# A helical minibinder on the loops of a Pseudoalteromonas protein

A site built from loops, with aromatic rings and small hydrophobic groups beside an aspartate and a serine, poses a mixed problem: a binder has to cover nonpolar surface without stranding the polar groups next to it. The target here is a probable zinc-binding domain-containing protein from Pseudoalteromonas, possibly a single domain of it. All structures and binding effects below are inferred by computation, not observed.

Target sequence: MYLNHPRYGDIPIITNTSSTIEAIENAHWRYSSLKYFPNTVILADIKKQNYAIYPRALYVDIEEKCGTCSKAFIFFAQEQQYWFEILGFWVDSHCTHCFECRKHARYILTLRKRYDMLTSLANKTSSEKTQRKELANTLYCLGIIKNINKVNG

Starting binder sequence: SPMIDYVVKTVKKYMKDQGVKNVDEFEKEFRKALEKAVEEAEGDEISEESLDEIADIVRKYGPGVLSEKQVDEVILHVRNMFREERRQQ

A model of the two together, with the target as the first chain:
């Protein structure tokens, strides 16, 4: 049972593209050490990829375990295509966390950026002082800020 | 190390594809230098001194075959593979 991705679902996406196991495992260095679904191949458009000497020749759906929640999820070939051909991520990047844990991590980063920005203001409005205190309390409750003085100060 | 094995394999293949003749000897010297660089690295970066040594090995085996741009691409490959391995840990 795999965690749901809101765009790609929770089961492997079978494609009409046929490739041998040898072709798949030669396409990217990680594939021989990962659990992947052979019938999910998407051929890559290597001209769009961010790489140095060798591109990733194809994508396959990969079974992974989330580094935060430990639940099984799929790193979809379609998501890889988006990462490497649209977003321009370095071609050897790998997904180590499920969609929900990645979403939560981005939320936390947003709170920290806002907190840091408000903290750096020399002259805060009353609203800004309140927002900073609320963010500090939220970050403290989440275990991100350990020093209670930051909440009260 | 799977990362070291992969980098050595891909760079050896790259050298051969570009026309380098002594790829087996290159592989031995390159692997040794890469292993040393990884052992000596701090955090997620191989030192510039180690990368310079690796670049010199690539130049040694690619005279008249590899441009400086191609040497830089091999070094970028090494640097980014190391960063990716450290990110996984």
């Amino acid at each position: 049972m795999y965690l749901n991705h809101p765009r790609y679902g929770d089961i492997p996406i079978i494609t009409n593209t046929s490739s041998t196991i040898e072709a798949i495992e030669n396409a990217h260095w990680r594939y021989s050490s990962l659990k992947y679904f052979p019938n999910t191949v998407i051929l890559a458009d290597i001209k769009k990829q961010n790489y140095a000497i060798y591109p990733r020749a194809l994508y396959v759906d990969i079974e992974e375990k989330c580094g935060t929640c430990s639940k099984a999820f799929i790193f979809f070939a379609q998501e890889q295509q988006y990462w490497f051909e649209i977003l321009g991520f370095w071609v050897d990047s790998h997904c180590t966390h499920c969609f929900e844990c990645r979403k939560h991590a981005r939320y936390i980063l947003t709170l920290r950026k806002r907190y840091d920005m408000l903290t750096s203001l020399a002259n805060k409005t009353s609203s800004e002082k309140t927002q900073r205190k609320e963010l500090a309390n939220t970050l403290y409750c989440l275990g991100i800020i350990k020093n209670i003085n930051k909440v009260n100060g | 190390s799977p990362m070291i094995d992969y980098v050595v394999k891909t760079v050896k293949k790259y050298m051969k594809d570009q026309g380098v003749k002594n790829v087996d000897e290159f592989e031995k010297e390159f692997r040794k230098a890469l292993e040393k660089a990884v052992e000596e690295a701090e955090g997620d970066e191989i030192s510039e001194e180690s990368l310079d040594e690796i670049a010199d090995i690539v130049r040694k085996y690619g005279p008249g075959v590899l441009s400086e741009k191609q040497v830089d691409e091999v070094i970028l490959h090494v640097r980014n593979m190391f960063r990716e391995e450290r990110r996984q840990q």

The 89-residue binder starts with helix 1 against the target's Trp29, Ile53 and Tyr54, and helix 4 running from the target's Ala52 past Trp90 to His94. Each design is made from, and compared with, the best one so far, called the incumbent. Changes are always to the binder.

## The Trp90 and Tyr54 sides of the site

With glutamine in place of His77 and aspartate in place of Met81, the binder shows a predicted gain in affinity over the starting design. Gln77 keeps the histidine's contact with target Ile53, reaches Trp90 and hydrogen-bonds to Asp92. Asp81 gives up the methionine's packing on target Trp29 and hydrogen-bonds to Trp90. The new bonds plausibly outweigh both the like charge Asp81 brings near Asp92 and a lost salt bridge between binder Glu84 and target Arg30. The pair carries forward, with neither change separately credited.

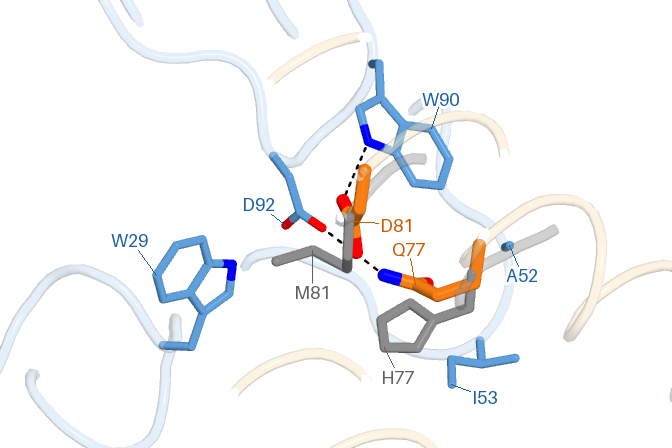
Glutamine in place of His77 and aspartate in place of Met81 near target Ile53, Trp90 and Asp92, with old side chains gray, new ones orange and target residues blue. Only one of the repeated predictions is pictured each time, with dashes for its possible hydrogen bonds; the text counts only contacts that most of the models share.

Following a change to asparagine in place of Tyr6 and isoleucine in place of Tyr14, predicted binding is sharply reduced. The incumbent's Tyr6 packs against and hydrogen-bonds to target Trp29 and Asp92, while Tyr14 lies on Ile53 and Tyr54, with a backbone hydrogen bond to the latter. Without both rings, the binder has no reliably modelled position.

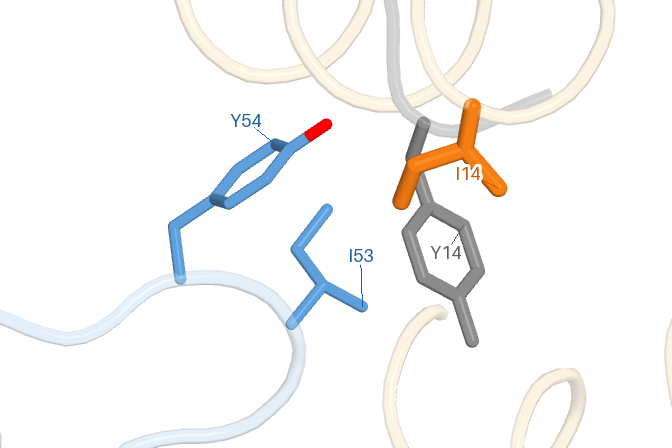
Isoleucine in place of Tyr14, overlaid on the earlier pose, beside target Ile53 and Tyr54.

Swap in lysine in place of Glu84 and the binder ends up far weaker in prediction. The glutamate rests against target Ser93, whereas the lysine design finds no dependable pose. Reversing the charge near target Arg30 may be the cause.

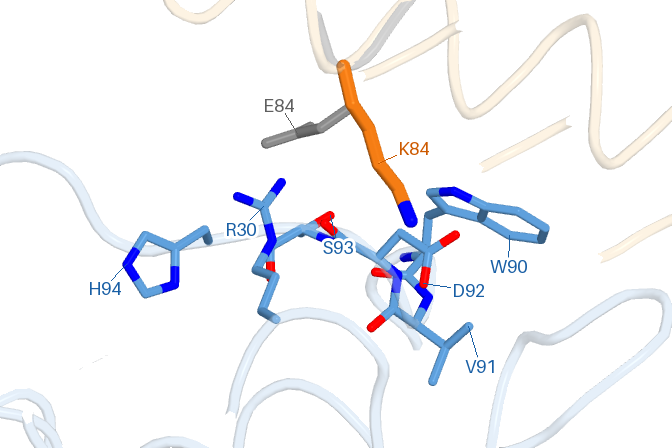
Lysine in place of Glu84, overlaid on the earlier pose, near target Arg30, Asp92, Ser93 and His94.

Leucine in place of Tyr14, glycine in place of Arg87 and valine in place of Gln88 together count as a heavy predicted loss. The pose becomes uncertain. Arg87 has no lasting target contact and Gln88 only grazes target His94 and Thr96, so suspicion falls on the missing ring, though glycine could also loosen the helix.

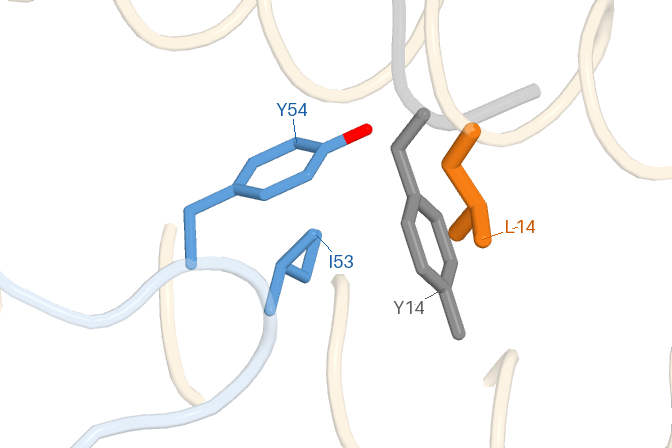
Leucine in place of Tyr14 beside target Ile53 and Tyr54.

With glutamate in place of Tyr14 and proline in place of Arg87, expected affinity falls far below the incumbent's. No clear binding mode emerges. A carboxylate is a poor substitute for a ring on target Ile53 and Tyr54, and proline tends to break helices, so either could be responsible.

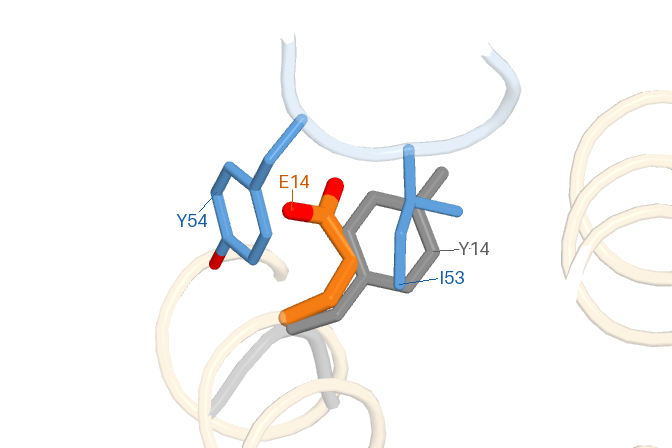
Glutamate in place of Tyr14, overlaid on the earlier pose, beside target Ile53 and Tyr54.

## Around the target's Ala52, Ile53 and Trp90

Following a change to phenylalanine in place of Leu76, modelled binding is reduced. The ring keeps the leucine's contact with target Ala52 and adds Trp90. That extra contact does not explain the loss, though the bulkier side chain may fit awkwardly.

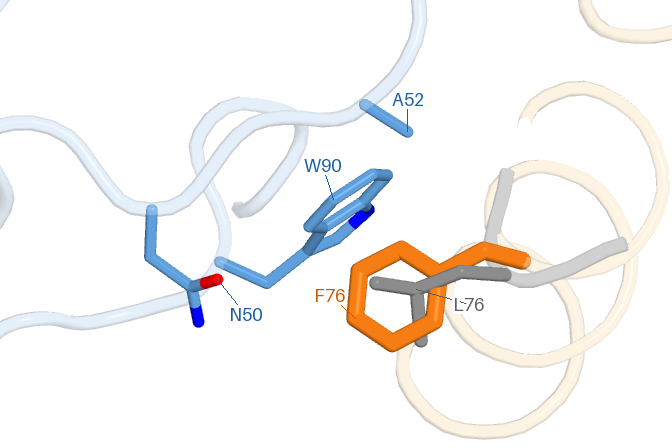
Phenylalanine in place of Leu76 among target Asn50, Ala52 and Trp90.

Put tyrosine in place of Lys13 and valine in place of Asp81, and the binder is predicted to be much weaker. In the incumbent, Lys13 lies along target Tyr54 and Asp81 hydrogen-bonds to Trp90. Valine removes the like charge near target Asp92 but cannot make that bond. With no trustworthy pose, the two effects remain unseparated.

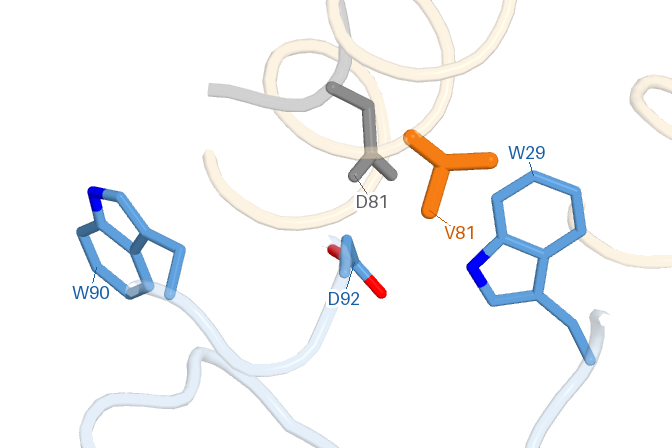
Valine in place of Asp81 near target Trp29, Trp90 and Asp92.

Alanine in place of Val11 with leucine in place of Glu73 counts as neutral for predicted binding. Position 11 loses a faint touch on target Ile53, while Leu73 settles against Ala52, which the glutamate only brushes. These small effects may cancel, and the incumbent stays.

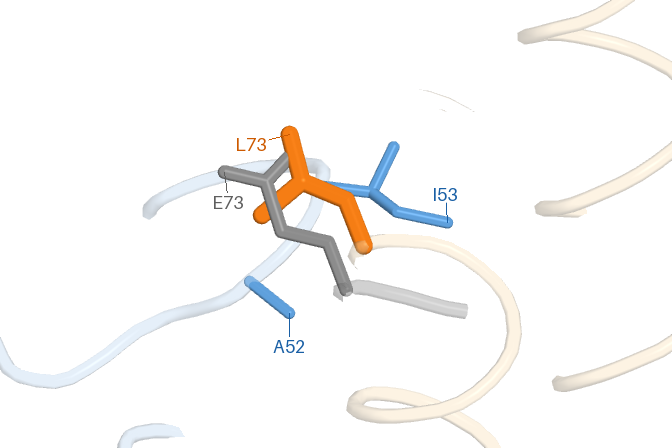
Leucine in place of Glu73 beside target Ala52 and Ile53.

With serine in place of Asp17, aspartate in place of Glu73 and threonine in place of Asn80, the binder shows a large predicted loss of affinity. Asp73 packs on target Ala52 and Thr80 still meets Trp90, but the short serine loses the aspartate's hydrogen bond to Tyr54. Binder Tyr14 also loses its backbone bond to Tyr54, and Gln77 its packing on Trp90, suggesting that both helices sit less well.

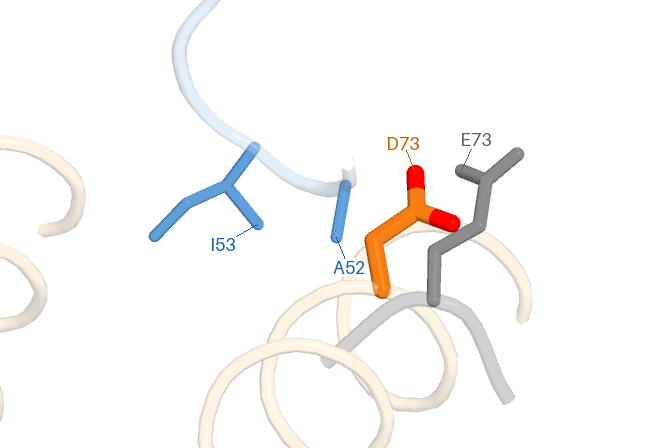
Aspartate in place of Glu73 beside target Ala52 and Ile53.

Following a change to methionine in place of Asn80, predicted binding is enhanced. Both residues pack on target Trp90, but a long, flexible, nonpolar chain probably covers the indole ring better than a short amide. This design becomes the incumbent.

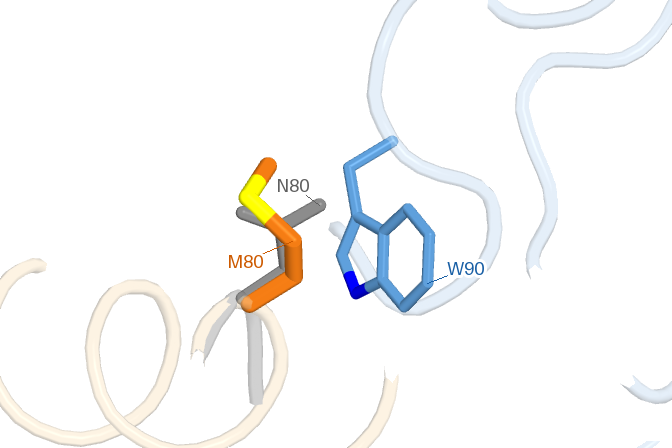
Methionine in place of Asn80 against target Trp90.

Swap in valine in place of Met80 and the binder ends up far weaker in the model. It has no convincing pose, so nonpolar character alone appears insufficient at target Trp90. Valine, like the earlier threonine, is short and branches near the backbone, which limits reach and suits a helix poorly.

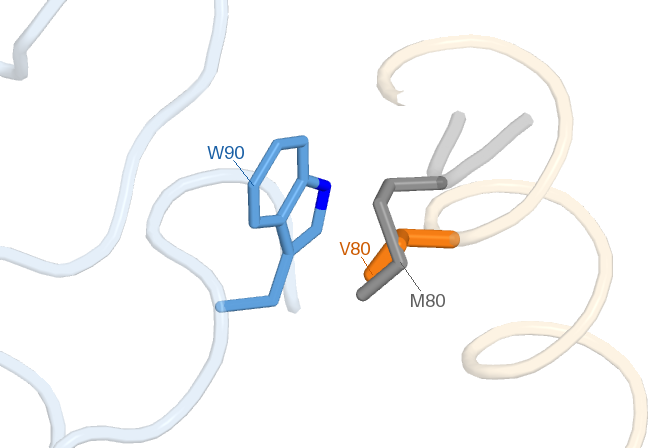
Valine in place of Met80 beside target Trp90.

## From the target's Trp29 to Ser93, and the periphery

Phenylalanine in place of Tyr6, aspartate in place of Glu73 and isoleucine in place of Arg87 add up to a large predicted loss. No stable placement is found. Of the original residues, only Tyr6 now makes a firm contact, on target Trp29. Phenylalanine keeps the ring, so the contacts offer no clear explanation.

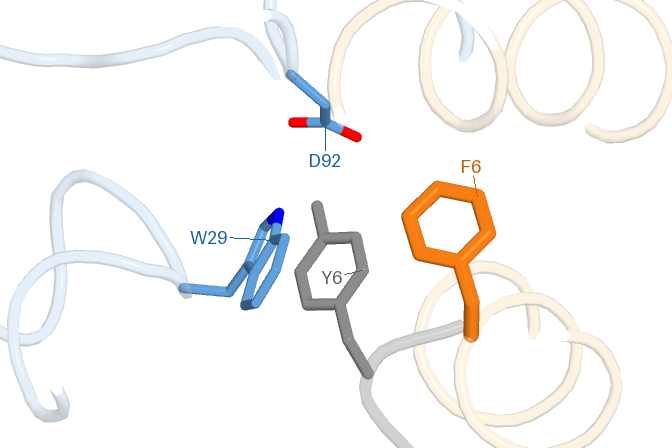
Phenylalanine in place of Tyr6, overlaid on the earlier pose, near target Trp29 and Asp92.

With lysine in place of Glu84 and leucine in place of Arg87, computed affinity drops far below the incumbent's. Lys84 still touches target Ser93 but lacks the hydrogen bond the glutamate makes there in this incumbent. Position 87 has no steady contact either way. The earlier result with lysine alone points to position 84.

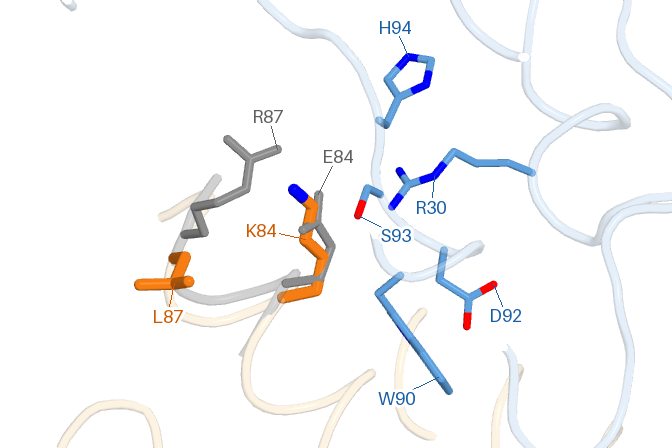
Lysine in place of Glu84 and leucine in place of Arg87 near target Arg30, Ser93 and His94.

Following a change to isoleucine in place of Val74, expected binding is reduced. Both side chains only skim target Ile53, so the contacts leave this result unexplained.

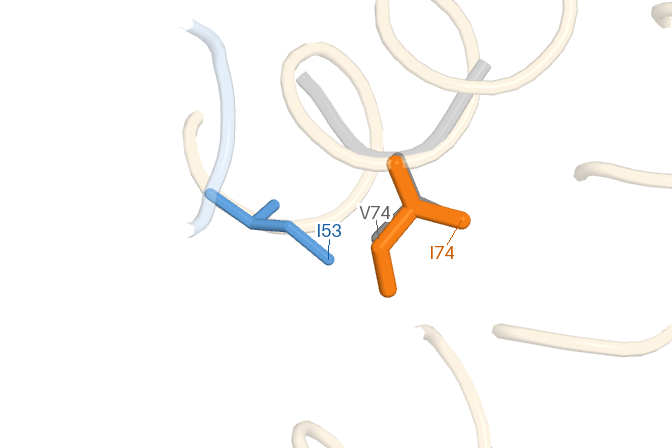
Isoleucine in place of Val74 near target Ile53.

Put phenylalanine in place of Tyr6, alanine in place of Val74 and lysine in place of Gln77, and the predicted binder is much weaker. Its pose is unresolved. Lysine might seem a natural partner for target Asp92, but it replaces an amide that already bonds there while packing on Ile53 and Trp90. The changes at the Trp29 contact and the edge of Ile53 could also contribute.

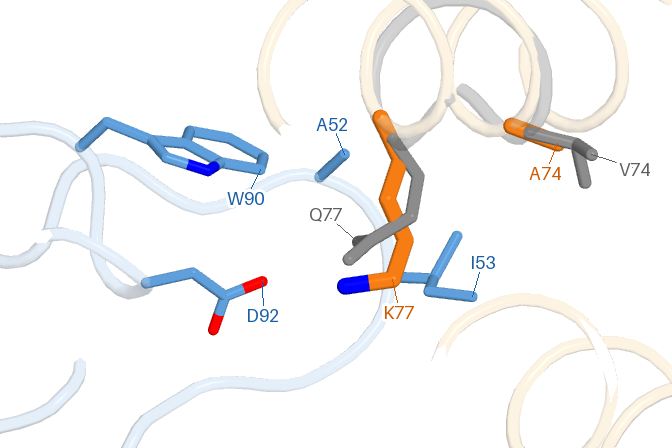
Lysine in place of Gln77 and alanine in place of Val74, overlaid on the earlier pose, near target Ile53, Trp90 and Asp92.

Asparagine in place of Tyr6, isoleucine in place of Thr10 and leucine in place of Glu73 together count as a predicted win. Asn6 still packs on target Trp29. Where the threonine touches target Ile53 and Tyr54, Ile10 spans Trp29 and Tyr54, and Leu73 firms up the contact with Ala52. Better nonpolar coverage is a plausible reason, though no change is isolated. All three carry forward, and Asn6 being tolerated suggests that the earlier loss involving it owed more to replacing Tyr14.

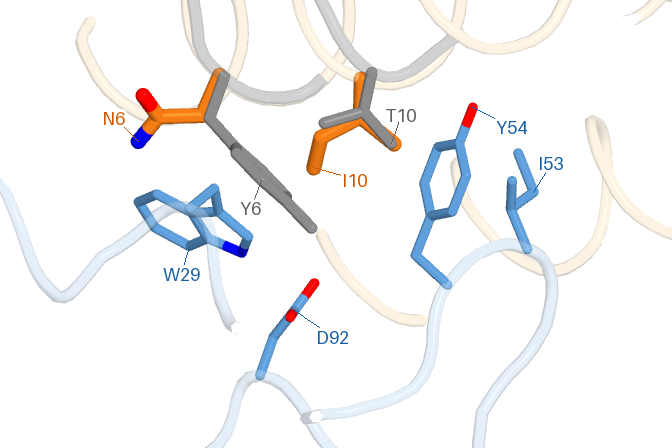
Isoleucine in place of Thr10 and asparagine in place of Tyr6 near target Trp29, Ile53, Tyr54 and Asp92.

With aspartate in place of Glu39, the binder shows predicted parity with the incumbent. This helix 2 position keeps its charge and has no steady target contact in either form. The incumbent stays.

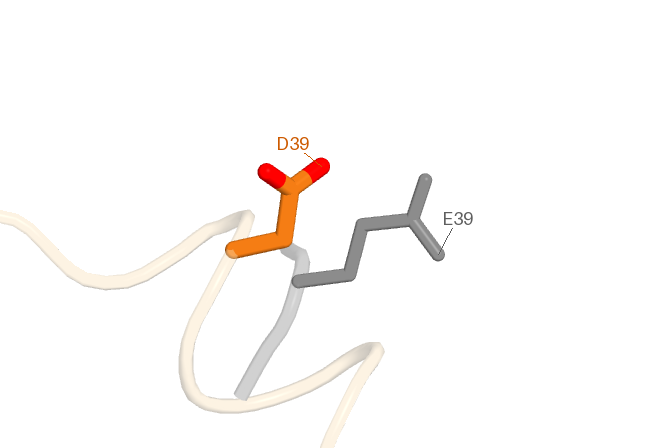
Aspartate in place of Glu39, with no target residue close enough to draw.

## What the target wants

The best design overall carries Asn6, Ile10, Leu73, Gln77, Met80 and Asp81. It has a confidently modelled interface and is predicted to bind far better than the starting design.

Final binder sequence: SPMIDNVVKIVKKYMKDQGVKNVDEFEKEFRKALEKAVEEAEGDEISEESLDEIADIVRKYGPGVLSEKQVDLVILQVRMDFREERRQQ

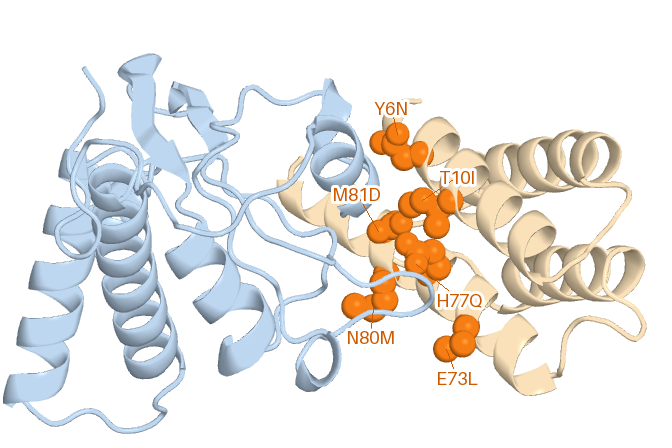
The final complex, with the target pale blue, the binder pale orange and side chains that differ from the start as orange spheres.

On helix 1, the predictions favor keeping Tyr14 on the target's Ile53 and Tyr54, flanked by Lys13 for packing and Asp17 for a hydrogen bond to Tyr54. Every design replacing one of these fares much worse, although always with other changes present. Nonpolar Ile10 suits the space between the target's Trp29 and Tyr54, and alongside it position 6 need not be aromatic.

On helix 4, they favor leucines at 73 and 76 against the target's Ala52 and a long, flexible methionine at 80 on Trp90. Polar side chains complete the fit: Gln77 bonds to the target's Asp92, Asp81 bonds to Trp90, and Glu84 lies against Ser93.

The clearest things to avoid, each a predicted loss on its own, are lysine at binder position 84, short branched valine at 80, and the extra bulk of phenylalanine at 76 or isoleucine at 74.